# Swap by swap on a minibinder for a SufE family protein

The target is a SufE family protein from Bacteroidales.

Target sequence: MSLIDEREAEIIEEFSFSDDWLDIYQLIIDKGNDGAGIDARYKDDSHLIEGCQSKVWVNAEMVDGKVYYQGESNTEIVNGIVSILVYILSGNEPQDILDAKLTFIDKIGLQEHLTPTRSNGMLAMIKQMRLYAMAFAAQQQK

Starting minibinder: MTEREKRIKKMYLAFIRQYKKDNGIGGPMKLFEKLNPKQLLMVVRMAEKEIAEDAAVALGGKPLNQ

Folding the sequences together gives this model.
């Protein structure tokens, strides 16, 4: 069981406390409020996810063969989503990130309850995080 | 780096820029500009695989092998 699988299971279990989307929505917001955010030096257009009404910034570094992400948004729900993704994916080898299925998205109801615009923004966040992992995986090949 | 290698690298970087644009993705091009042509080809191949997987889901929904 990979670290990604373990962290997904923790998120799914934590989000199992209620069937009411309003309760789930608030927990997502709380995850964003508890997140570390992103260093202000990365809050520029080059780190911005495009095609979203909200502003979302995502950066990544590789340290000792593992990728560490930072992410933040200026809206509460999107900030929560990016913070959950950062938690699940950080501290993993690039290939493990690329292989991740991210099953929590369906299991906590994000796919069912997010608007199309927010769902597209989440997909873009995931693709940007994967693209960082592609760069780092390639960098490890000499 | 030879002129041929510089042209090949420029071509792969152009692919990555278009991939980012097509998917609404940010992130600095500096990460890719550091890479040699072999490394960039790896990124291009991985991105092409994702494009193909996205197209398969759009056409058929669920994968056949469950």
């Amino acid at each position: 069981m990979s670290l990604i699988d373990e962290r997904e299971a923790e998120i799914i279990e934590e989000f199992s406390f209620s069937d009411d989307w309003l309760d789930i929505y608030q927990l997502i917001i709380d995850k964003g409020n508890d997140g570390a955010g992103i260093d202000a030096r990365y809050k520029d257009d080059s780190h911005l996810i495009e095609g979203c009404q909200s502003k979302v910034w995502v950066n990544a570094e590789m340290v000792d063969g593992k990728v560490y992400y930072q992410g933040e948004s200026n809206t509460e729900i999107v900030n929560g989503i990016v913070s959950i993704l950062v938690y699940i994916l950080s501290g993993n080898e690039p290939q493990d990130i690329l292989d991740a299925k991210l099953t929590f998205i369906d299991k906590i109801g994000l796919q069912e309850h997010l608007t199309p615009t927010r769902s597209n923004g989440m997909l873009a966040m995931i693709k940007q995080m994967r693209l960082y992992a592609m760069a780092f995986a390639a960098q490890q090949q000499k | 780096m030879t002129e041929r290698e510089k042209r090949i690298k420029k071509m792969y970087l152009a692919f990555i820029r278009q991939y980012k644009k097509d998917n609404g993705i940010g992130g600095p091009m500096k990460l890719f500009e550091k890479l040699n042509p072999k490394q960039l080809l790896m990124v291009v191949r991985m991105a092409e695989k994702e494009i193909a997987e996205d197209a398969a889901v759009a056409l058929g929904g669920k994968p056949l092998n469950q």

Nothing here was measured in a lab: the structures are computed, and each effect was called from how well a structure prediction model scored the interface.

## Round 1: Val43 to methionine

The first incumbent, meaning the best design so far, was the starting minibinder. This swap put methionine in place of Val43, on the binder's third helix, where valine sat against the target's Met134.

The variant was predicted to bind worse, so the incumbent stayed. Met43 reached Leu131 and Ala135 as well as Met134, but elsewhere the binder's Gly26 lost a backbone hydrogen bond with the target's Leu48, and Pro28 lost Tyr132. The longer side chain may have cost more in the loop than it gained locally.

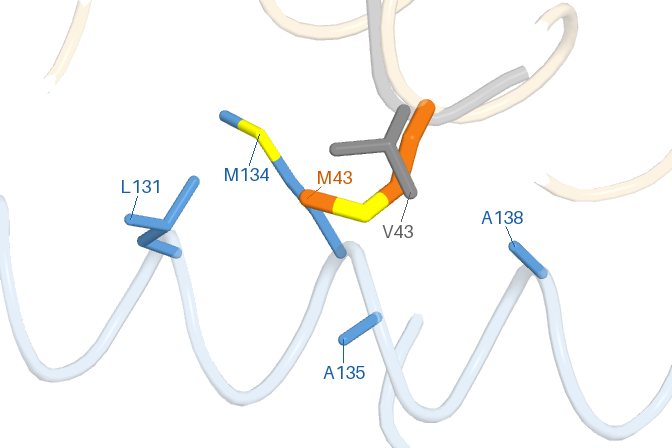
Close-up of methionine in place of Val43, with the old side chain gray, the new one orange, and target residues Leu131, Met134, Ala135 and Ala138 blue. The close-ups each come from a single predicted structure, whose polar contacts are dashed; the text follows the consensus of the predictions, so the two can differ.

## Round 2: Ile25 to threonine, Leu31 to phenylalanine, Asp54 to serine

Three swaps came together. Ile25, in the loop after helix 1, lay against the target's Lys127 and Gln128. Leu31, on helix 2, touched Tyr132 and Phe136. Asp54, on helix 3, formed a salt bridge with Lys127.

The trio was computed to be strongly unfavorable, and the incumbent held. The model no longer placed the binder reliably, so there are no new contacts to read. Losing a greasy side chain and a negative charge may both have hurt, but the round cannot separate them.

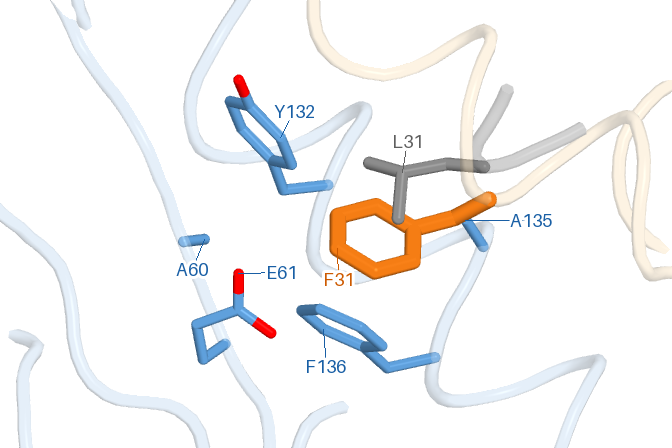
Close-up of phenylalanine in place of Leu31, with target residues Ala60, Glu61, Tyr132, Ala135 and Phe136.

## Round 3: Asn23 to threonine, Gly27 to lysine, Ala47 to glycine

Asn23, at the end of helix 1, hydrogen-bonded to the target's Lys127. Gly27, in the loop, shared a backbone hydrogen bond with Ser46. Ala47, on helix 3, was only marginally in contact with Met134.

Predicted binding was sharply reduced, and the incumbent was kept. With no dependable placement, the contacts cannot say which swap mattered. One possibility is that threonine, shorter than asparagine, could not keep the Lys127 contact.

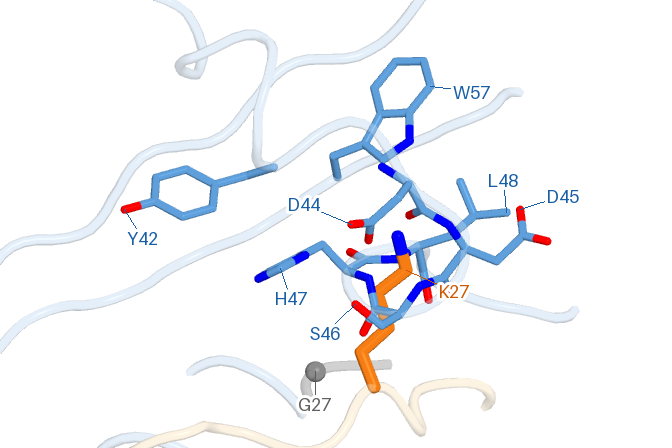
Close-up of lysine in place of Gly27, the variant laid onto the earlier design's pose, with target residues Tyr42, Asp44, Asp45, Ser46, His47, Leu48 and Trp57.

## Round 4: Ile25 to lysine

This round changed Ile25 alone, again starting from its contacts with the target's Lys127 and Gln128.

The swap was predicted to be severely damaging and was dropped. Lys25 turned up against Glu50 of the target instead, and the binder's Asn23 lost its hydrogen bond to Lys127. A likely reason is that a positive charge suits neither the nonpolar contact isoleucine made nor the neighborhood of Lys127.

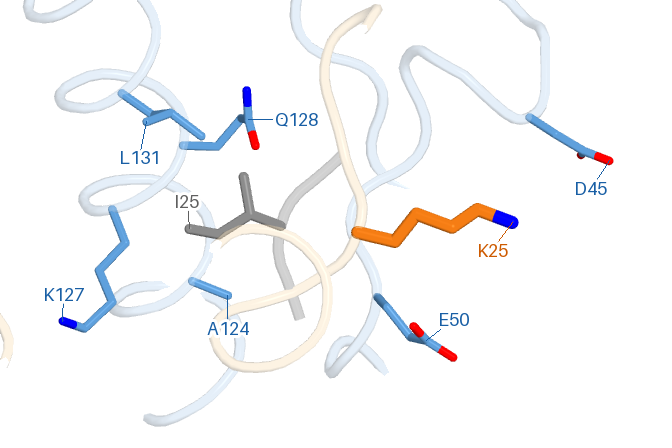
Close-up of lysine in place of Ile25, with target residues Asp45, Glu50, Ala124, Lys127, Gln128 and Leu131.

## Round 5: Met42 to leucine

Met42, on helix 3, rested on Ala138 and Gln141 near the target's C-terminal end. Leucine took its place.

Predicted binding was essentially unchanged, so the incumbent remained. Leu42 touched the same two target residues. Both side chains are nonpolar and similar in bulk, which probably explains why the exchange made so little difference.

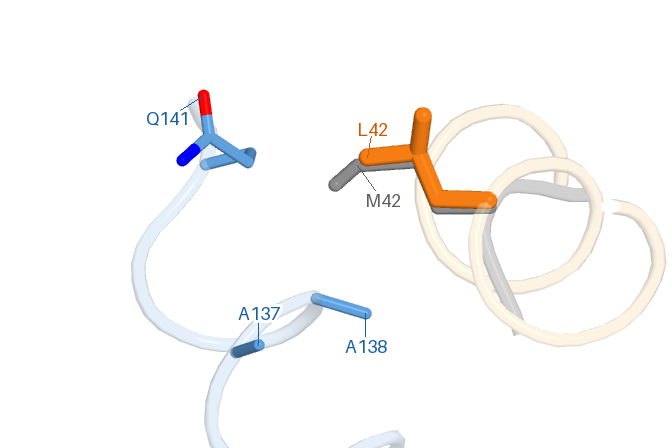
Close-up of leucine in place of Met42, with target residues Ala137, Ala138 and Gln141.

## Round 6: Arg4 to leucine

Arg4 sits near the start of helix 1 and had no lasting contact with the target. The swap put leucine there.

The modelled interaction got much weaker, and the incumbent stood. The model lost confidence in the whole arrangement, and the contacts do not explain why, since arginine had none to lose. An effect on the binder itself is possible, but nothing here shows it.

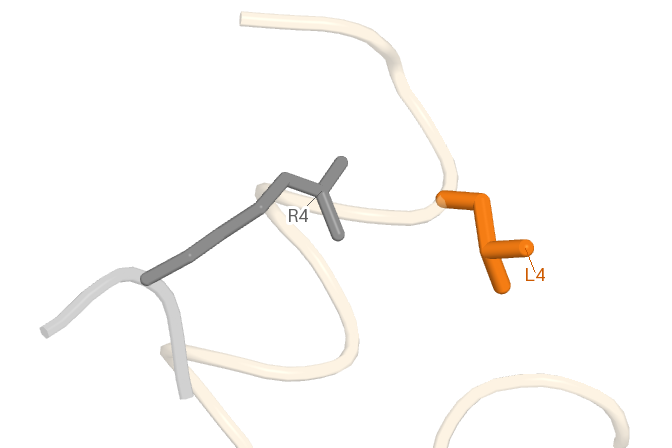
Close-up of leucine in place of Arg4, the variant laid onto the earlier design's pose, with no target residue close enough to be drawn.

## Round 7: Asn23 to glutamine, Pro28 to alanine, Ala47 to serine

Asn23 was again the hydrogen-bonding partner of the target's Lys127. Pro28, in the loop, nestled against His47 and Tyr132. Ala47 made its marginal contact with Met134.

Together these swaps were predicted to bind far worse, leaving the incumbent in place. No new contacts could be trusted. Alanine offers less nonpolar surface than proline, which may have contributed, though the three effects remain tangled.

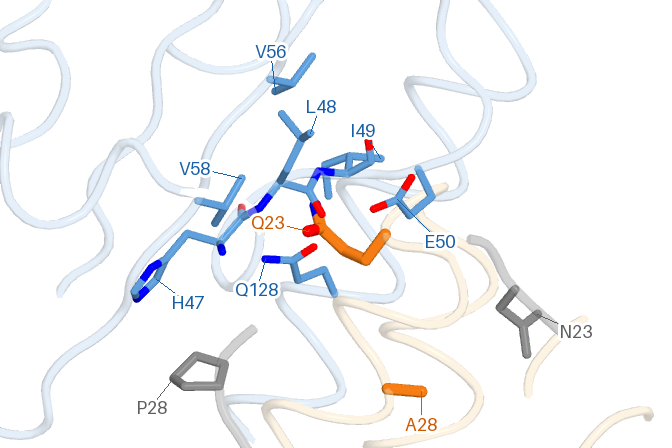
Close-up of alanine in place of Pro28 and glutamine in place of Asn23, the variant laid onto the earlier design's pose, with target residues His47, Leu48, Ile49, Glu50, Val56, Val58 and Gln128.

## Round 8: Tyr19 to lysine

Tyr19, on helix 1, lay against the target's Leu131. Lysine replaced it.

This was computed to be highly unfavorable, and the incumbent survived. The binder could not be placed with confidence afterwards. The plausible reason is simple: an aromatic ring suits a leucine, while a charged lysine is a poor substitute.

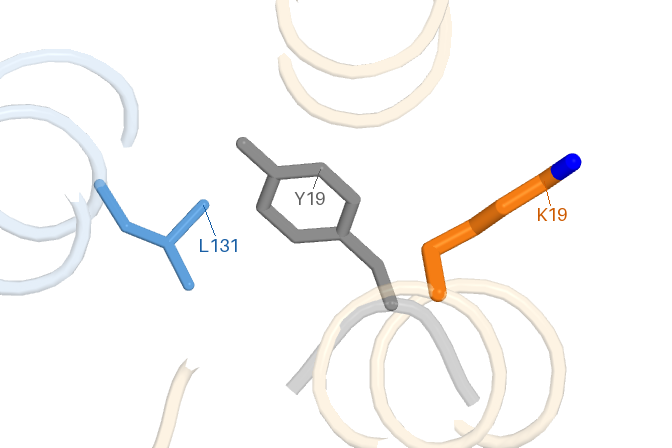
Close-up of lysine in place of Tyr19, with target residue Leu131.

## Round 9: Gly27 to valine

Gly27 had no side chain to offer, only its backbone hydrogen bond with the target's Ser46. Valine went in at this loop position.

The variant was predicted to bind better and became the new incumbent. Val27 kept the backbone bond and added contacts with Gln128, Leu131 and Tyr132. Ile25 also gained Leu131, while Leu31 exchanged Phe136 for Ala135. The likely gain is nonpolar surface where glycine had left a gap.

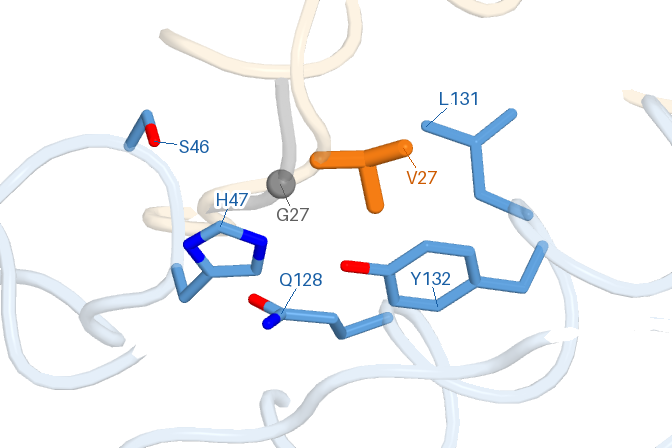
Close-up of valine in place of Gly27, with target residues Ser46, His47, Gln128, Leu131 and Tyr132.

## Round 10: Lys20 to glutamine, Gly26 to serine, Gly61 to glutamate

Working from the Val27 design, this round made three swaps. Lys20, on helix 1, touched the target's Leu131. Gly26, in the loop, made backbone hydrogen bonds with Leu48 and Gln128. Gly61, late in helix 3, had no steady contact.

Predicted binding improved again, and the triple variant was carried forward. The side chain of Ser26 hydrogen-bonded to the backbone of Asp45 and Leu48 and touched Ser46 and His47, while its own backbone kept the bond to Gln128. Gln20 still met Leu131, and Glu61 touched nothing. The small polar serine is the most visible change, but the round does not isolate its share.

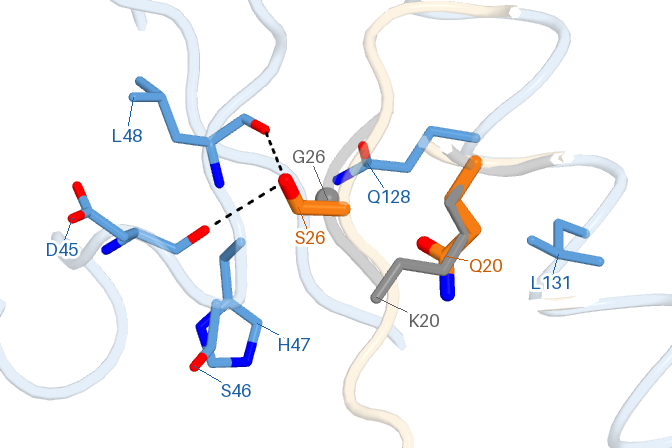
Close-up of serine in place of Gly26 and glutamine in place of Lys20, with target residues Asp45, Ser46, His47, Leu48, Gln128 and Leu131.

## Round 11: Lys34 to isoleucine

Lys34, on helix 2, sat at the fringe of the interface, grazing the target's Gln139. Isoleucine replaced it.

The swap was predicted to be tolerated, with no real change, so the incumbent stayed. Ile34 grazed Gln139 just as lysine had. Leu64 of the binder picked up Gln111 and Leu123, without visible benefit. A side chain this peripheral probably has little influence.

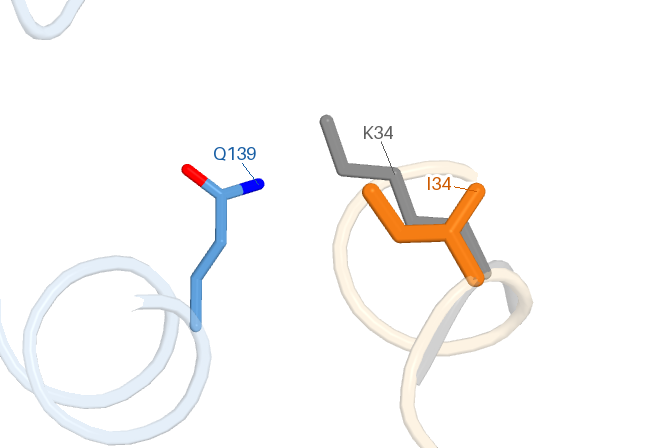
Close-up of isoleucine in place of Lys34, with target residue Gln139.

## Round 12: Ser26 to glutamine, Leu35 to threonine, Met46 to lysine

Ser26 held its hydrogen bonds to Asp45, Leu48 and Gln128. Leu35, in the loop after helix 2, touched the target's Gln139. Met46, on helix 3, leaned on Met134.

The modelled interaction got weaker, and the incumbent was retained. Gln26 kept those hydrogen bonds and added one to Glu50, but lost contact with His47. Thr35 still met Gln139, and Lys46 reached Gln95 and Leu98 while keeping Met134. More contacts did not help; putting a charge beside nonpolar Met134 may be one cost among the three.

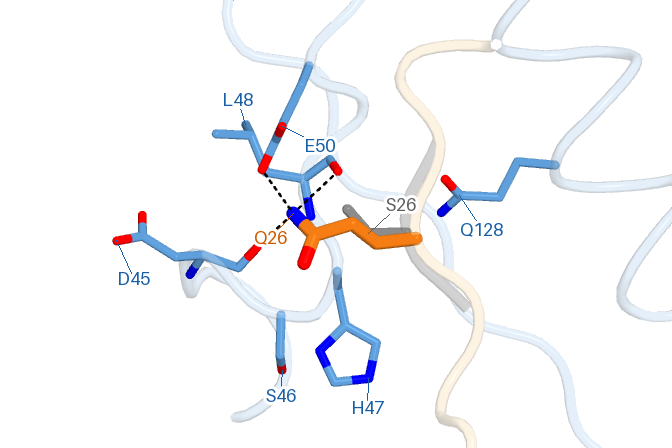
Close-up of glutamine in place of Ser26, with target residues Asp45, Ser46, His47, Leu48, Glu50 and Gln128.

## Round 13: Glu50 to glutamine

The binder's Glu50, on helix 3, formed a salt bridge with the target's Arg130 and touched Met134. Glutamine removed its charge.

Predicted binding was about unchanged, and the incumbent stayed put. Gln50 made a hydrogen bond to Arg130 in place of the salt bridge, which may have been compensation enough.

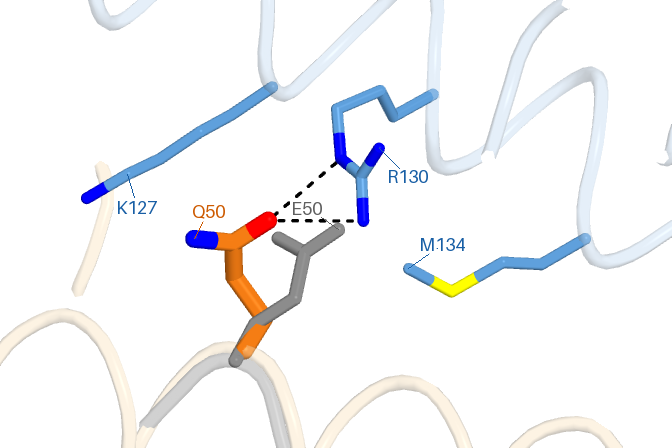
Close-up of glutamine in place of Glu50, with target residues Lys127, Arg130 and Met134.

## Round 14: Lys20-derived Gln20 to leucine, Gly24 to leucine, Ala47 to methionine

Gln20 touched the target's Leu131. Gly24, at the start of the loop, shared a backbone hydrogen bond with the target's Glu50. Ala47 was still barely in contact with Met134.

The combination was predicted to be very damaging, and the incumbent held. Leu20 and Met47 both met Leu131, and Leu24 kept its backbone bond while adding one with Gly51. However, Ser26 lost His47 and its bond to Leu48, and Val43 lost Met134. The added bulk may have disturbed these neighbors, though no single swap can be blamed.

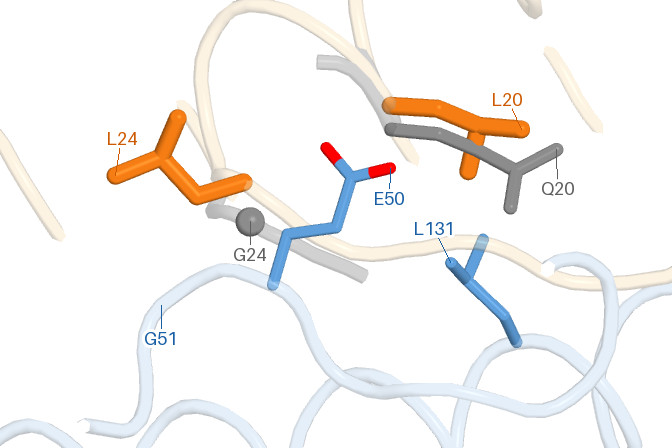
Close-up of leucine in place of Gly24 and leucine in place of Gln20, with target residues Glu50, Gly51 and Leu131.

## Round 15: Ile25 to tyrosine, Phe32 to leucine, Leu35 to glycine

By now Ile25 touched Ala124, Lys127, Gln128 and Leu131 of the target. Phe32, on helix 2, lay against Leu131 and Ala135, and Leu35 against Gln139.

Predicted binding fell steeply, so the incumbent was kept. No reliable contacts remained to compare. Two of the swaps shrank nonpolar side chains, a plausible but unproven cause.

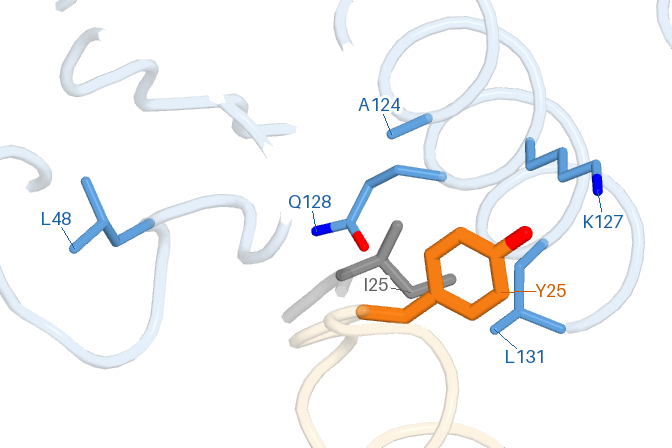
Close-up of tyrosine in place of Ile25, with target residues Leu48, Ala124, Lys127, Gln128 and Leu131.

## Round 16: Glu50 to aspartate

Glu50 was tested again, with its Arg130 salt bridge and Met134 contact intact. Aspartate keeps the charge on a shorter side chain.

The swap was computed to be neither favorable nor unfavorable, and the incumbent remained. Asp50 held the salt bridge but lost Met134, a contact that apparently counted for little.

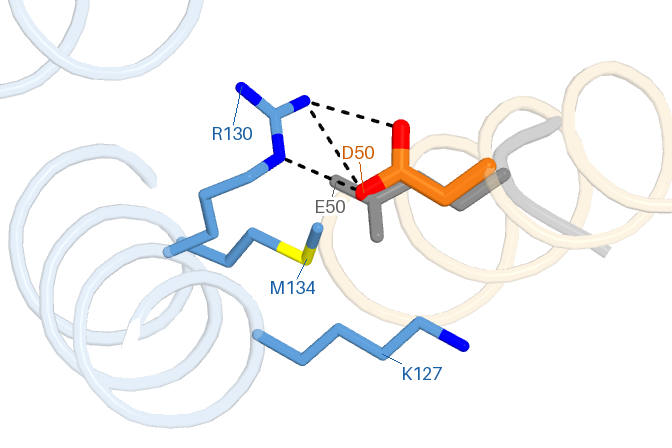
Close-up of aspartate in place of Glu50, with target residues Lys127, Arg130 and Met134.

## Round 17: Glu50 to valine

Valine took the same position, giving up both the charge and the hydrogen-bonding ability of Glu50.

This too was predicted to be tolerated, at about the incumbent's level, and was not carried forward. Val50 only skimmed Lys127, Arg130 and Met134. The salt bridge therefore seems to add little in the model.

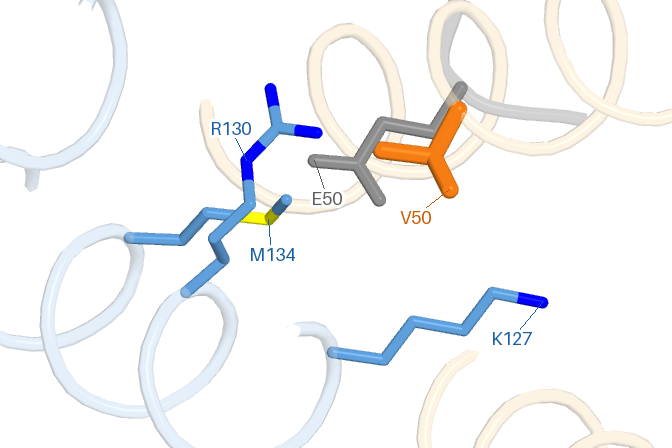
Close-up of valine in place of Glu50, with target residues Lys127, Arg130 and Met134.

## Round 18: Gln39 to lysine

Gln39, at the start of helix 3, used its side chain to hydrogen-bond to the backbone of the target's Ala138 and Gln141. Lysine replaced it.

Predicted binding was practically the same, and the incumbent stayed. Lys39 kept the bond to Gln141 but not the one to Ala138, and still touched both residues. Another long polar side chain probably did much the same job.

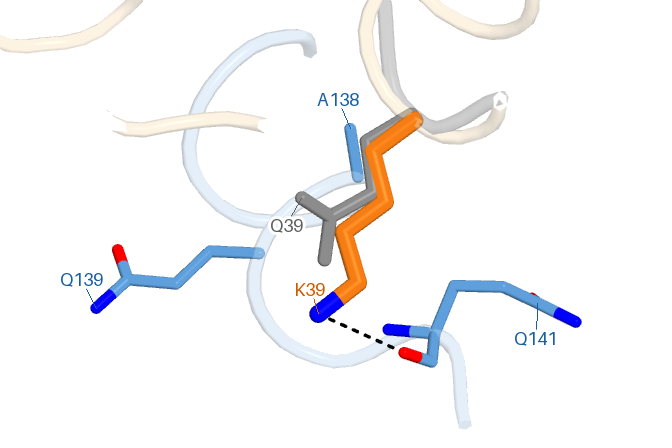
Close-up of lysine in place of Gln39, with target residues Ala138, Gln139 and Gln141.

## The final design

The last incumbent was the round 10 design, with Gln20, Ser26, Val27 and Glu61. It was predicted to bind far better than the starting minibinder.

Final sequence: MTEREKRIKKMYLAFIRQYQKDNGISVPMKLFEKLNPKQLLMVVRMAEKEIAEDAAVALGEKPLNQ

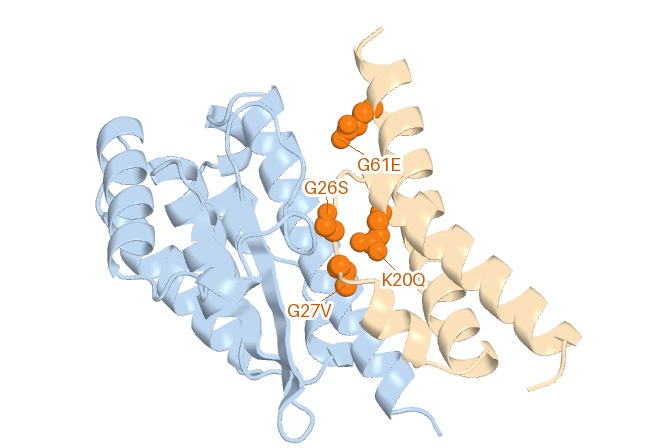
The whole final complex, with the target pale blue, the binder pale orange, and the side chains that differ from the start shown as orange spheres.

## What this target wants from a binder

The predictions favor a nonpolar center around the target's Leu131, Gln128 and Tyr132. Position 27 wants a compact nonpolar side chain such as valine. Position 25 favors isoleucine: lysine failed alone, while threonine and tyrosine failed only in company. Position 19 favors tyrosine over lysine. At position 43, valine beat the larger methionine, and at 42 methionine and leucine served equally well.

The loop facing Asp45 to Glu50 of the target favors small residues that keep the backbone hydrogen bonds. Serine at 26 looks promising, though it arrived with two other swaps, and glutamine there belonged to a weaker trio. Keeping Asn23, Gly24 and Pro28 is the cautious choice, since they were changed only in losing combinations.

The edge is more forgiving. Position 50 accepted glutamate, glutamine, aspartate and valine alike, position 39 accepted glutamine or lysine, and position 34 accepted lysine or isoleucine.

What to avoid, on these predictions, is lysine at 19 or 25, and trusting contact gains by themselves, since rounds 1 and 12 gained contacts and still lost ground. Arg4 is a caution too: it touched nothing on the target, yet replacing it with leucine was predicted to be costly.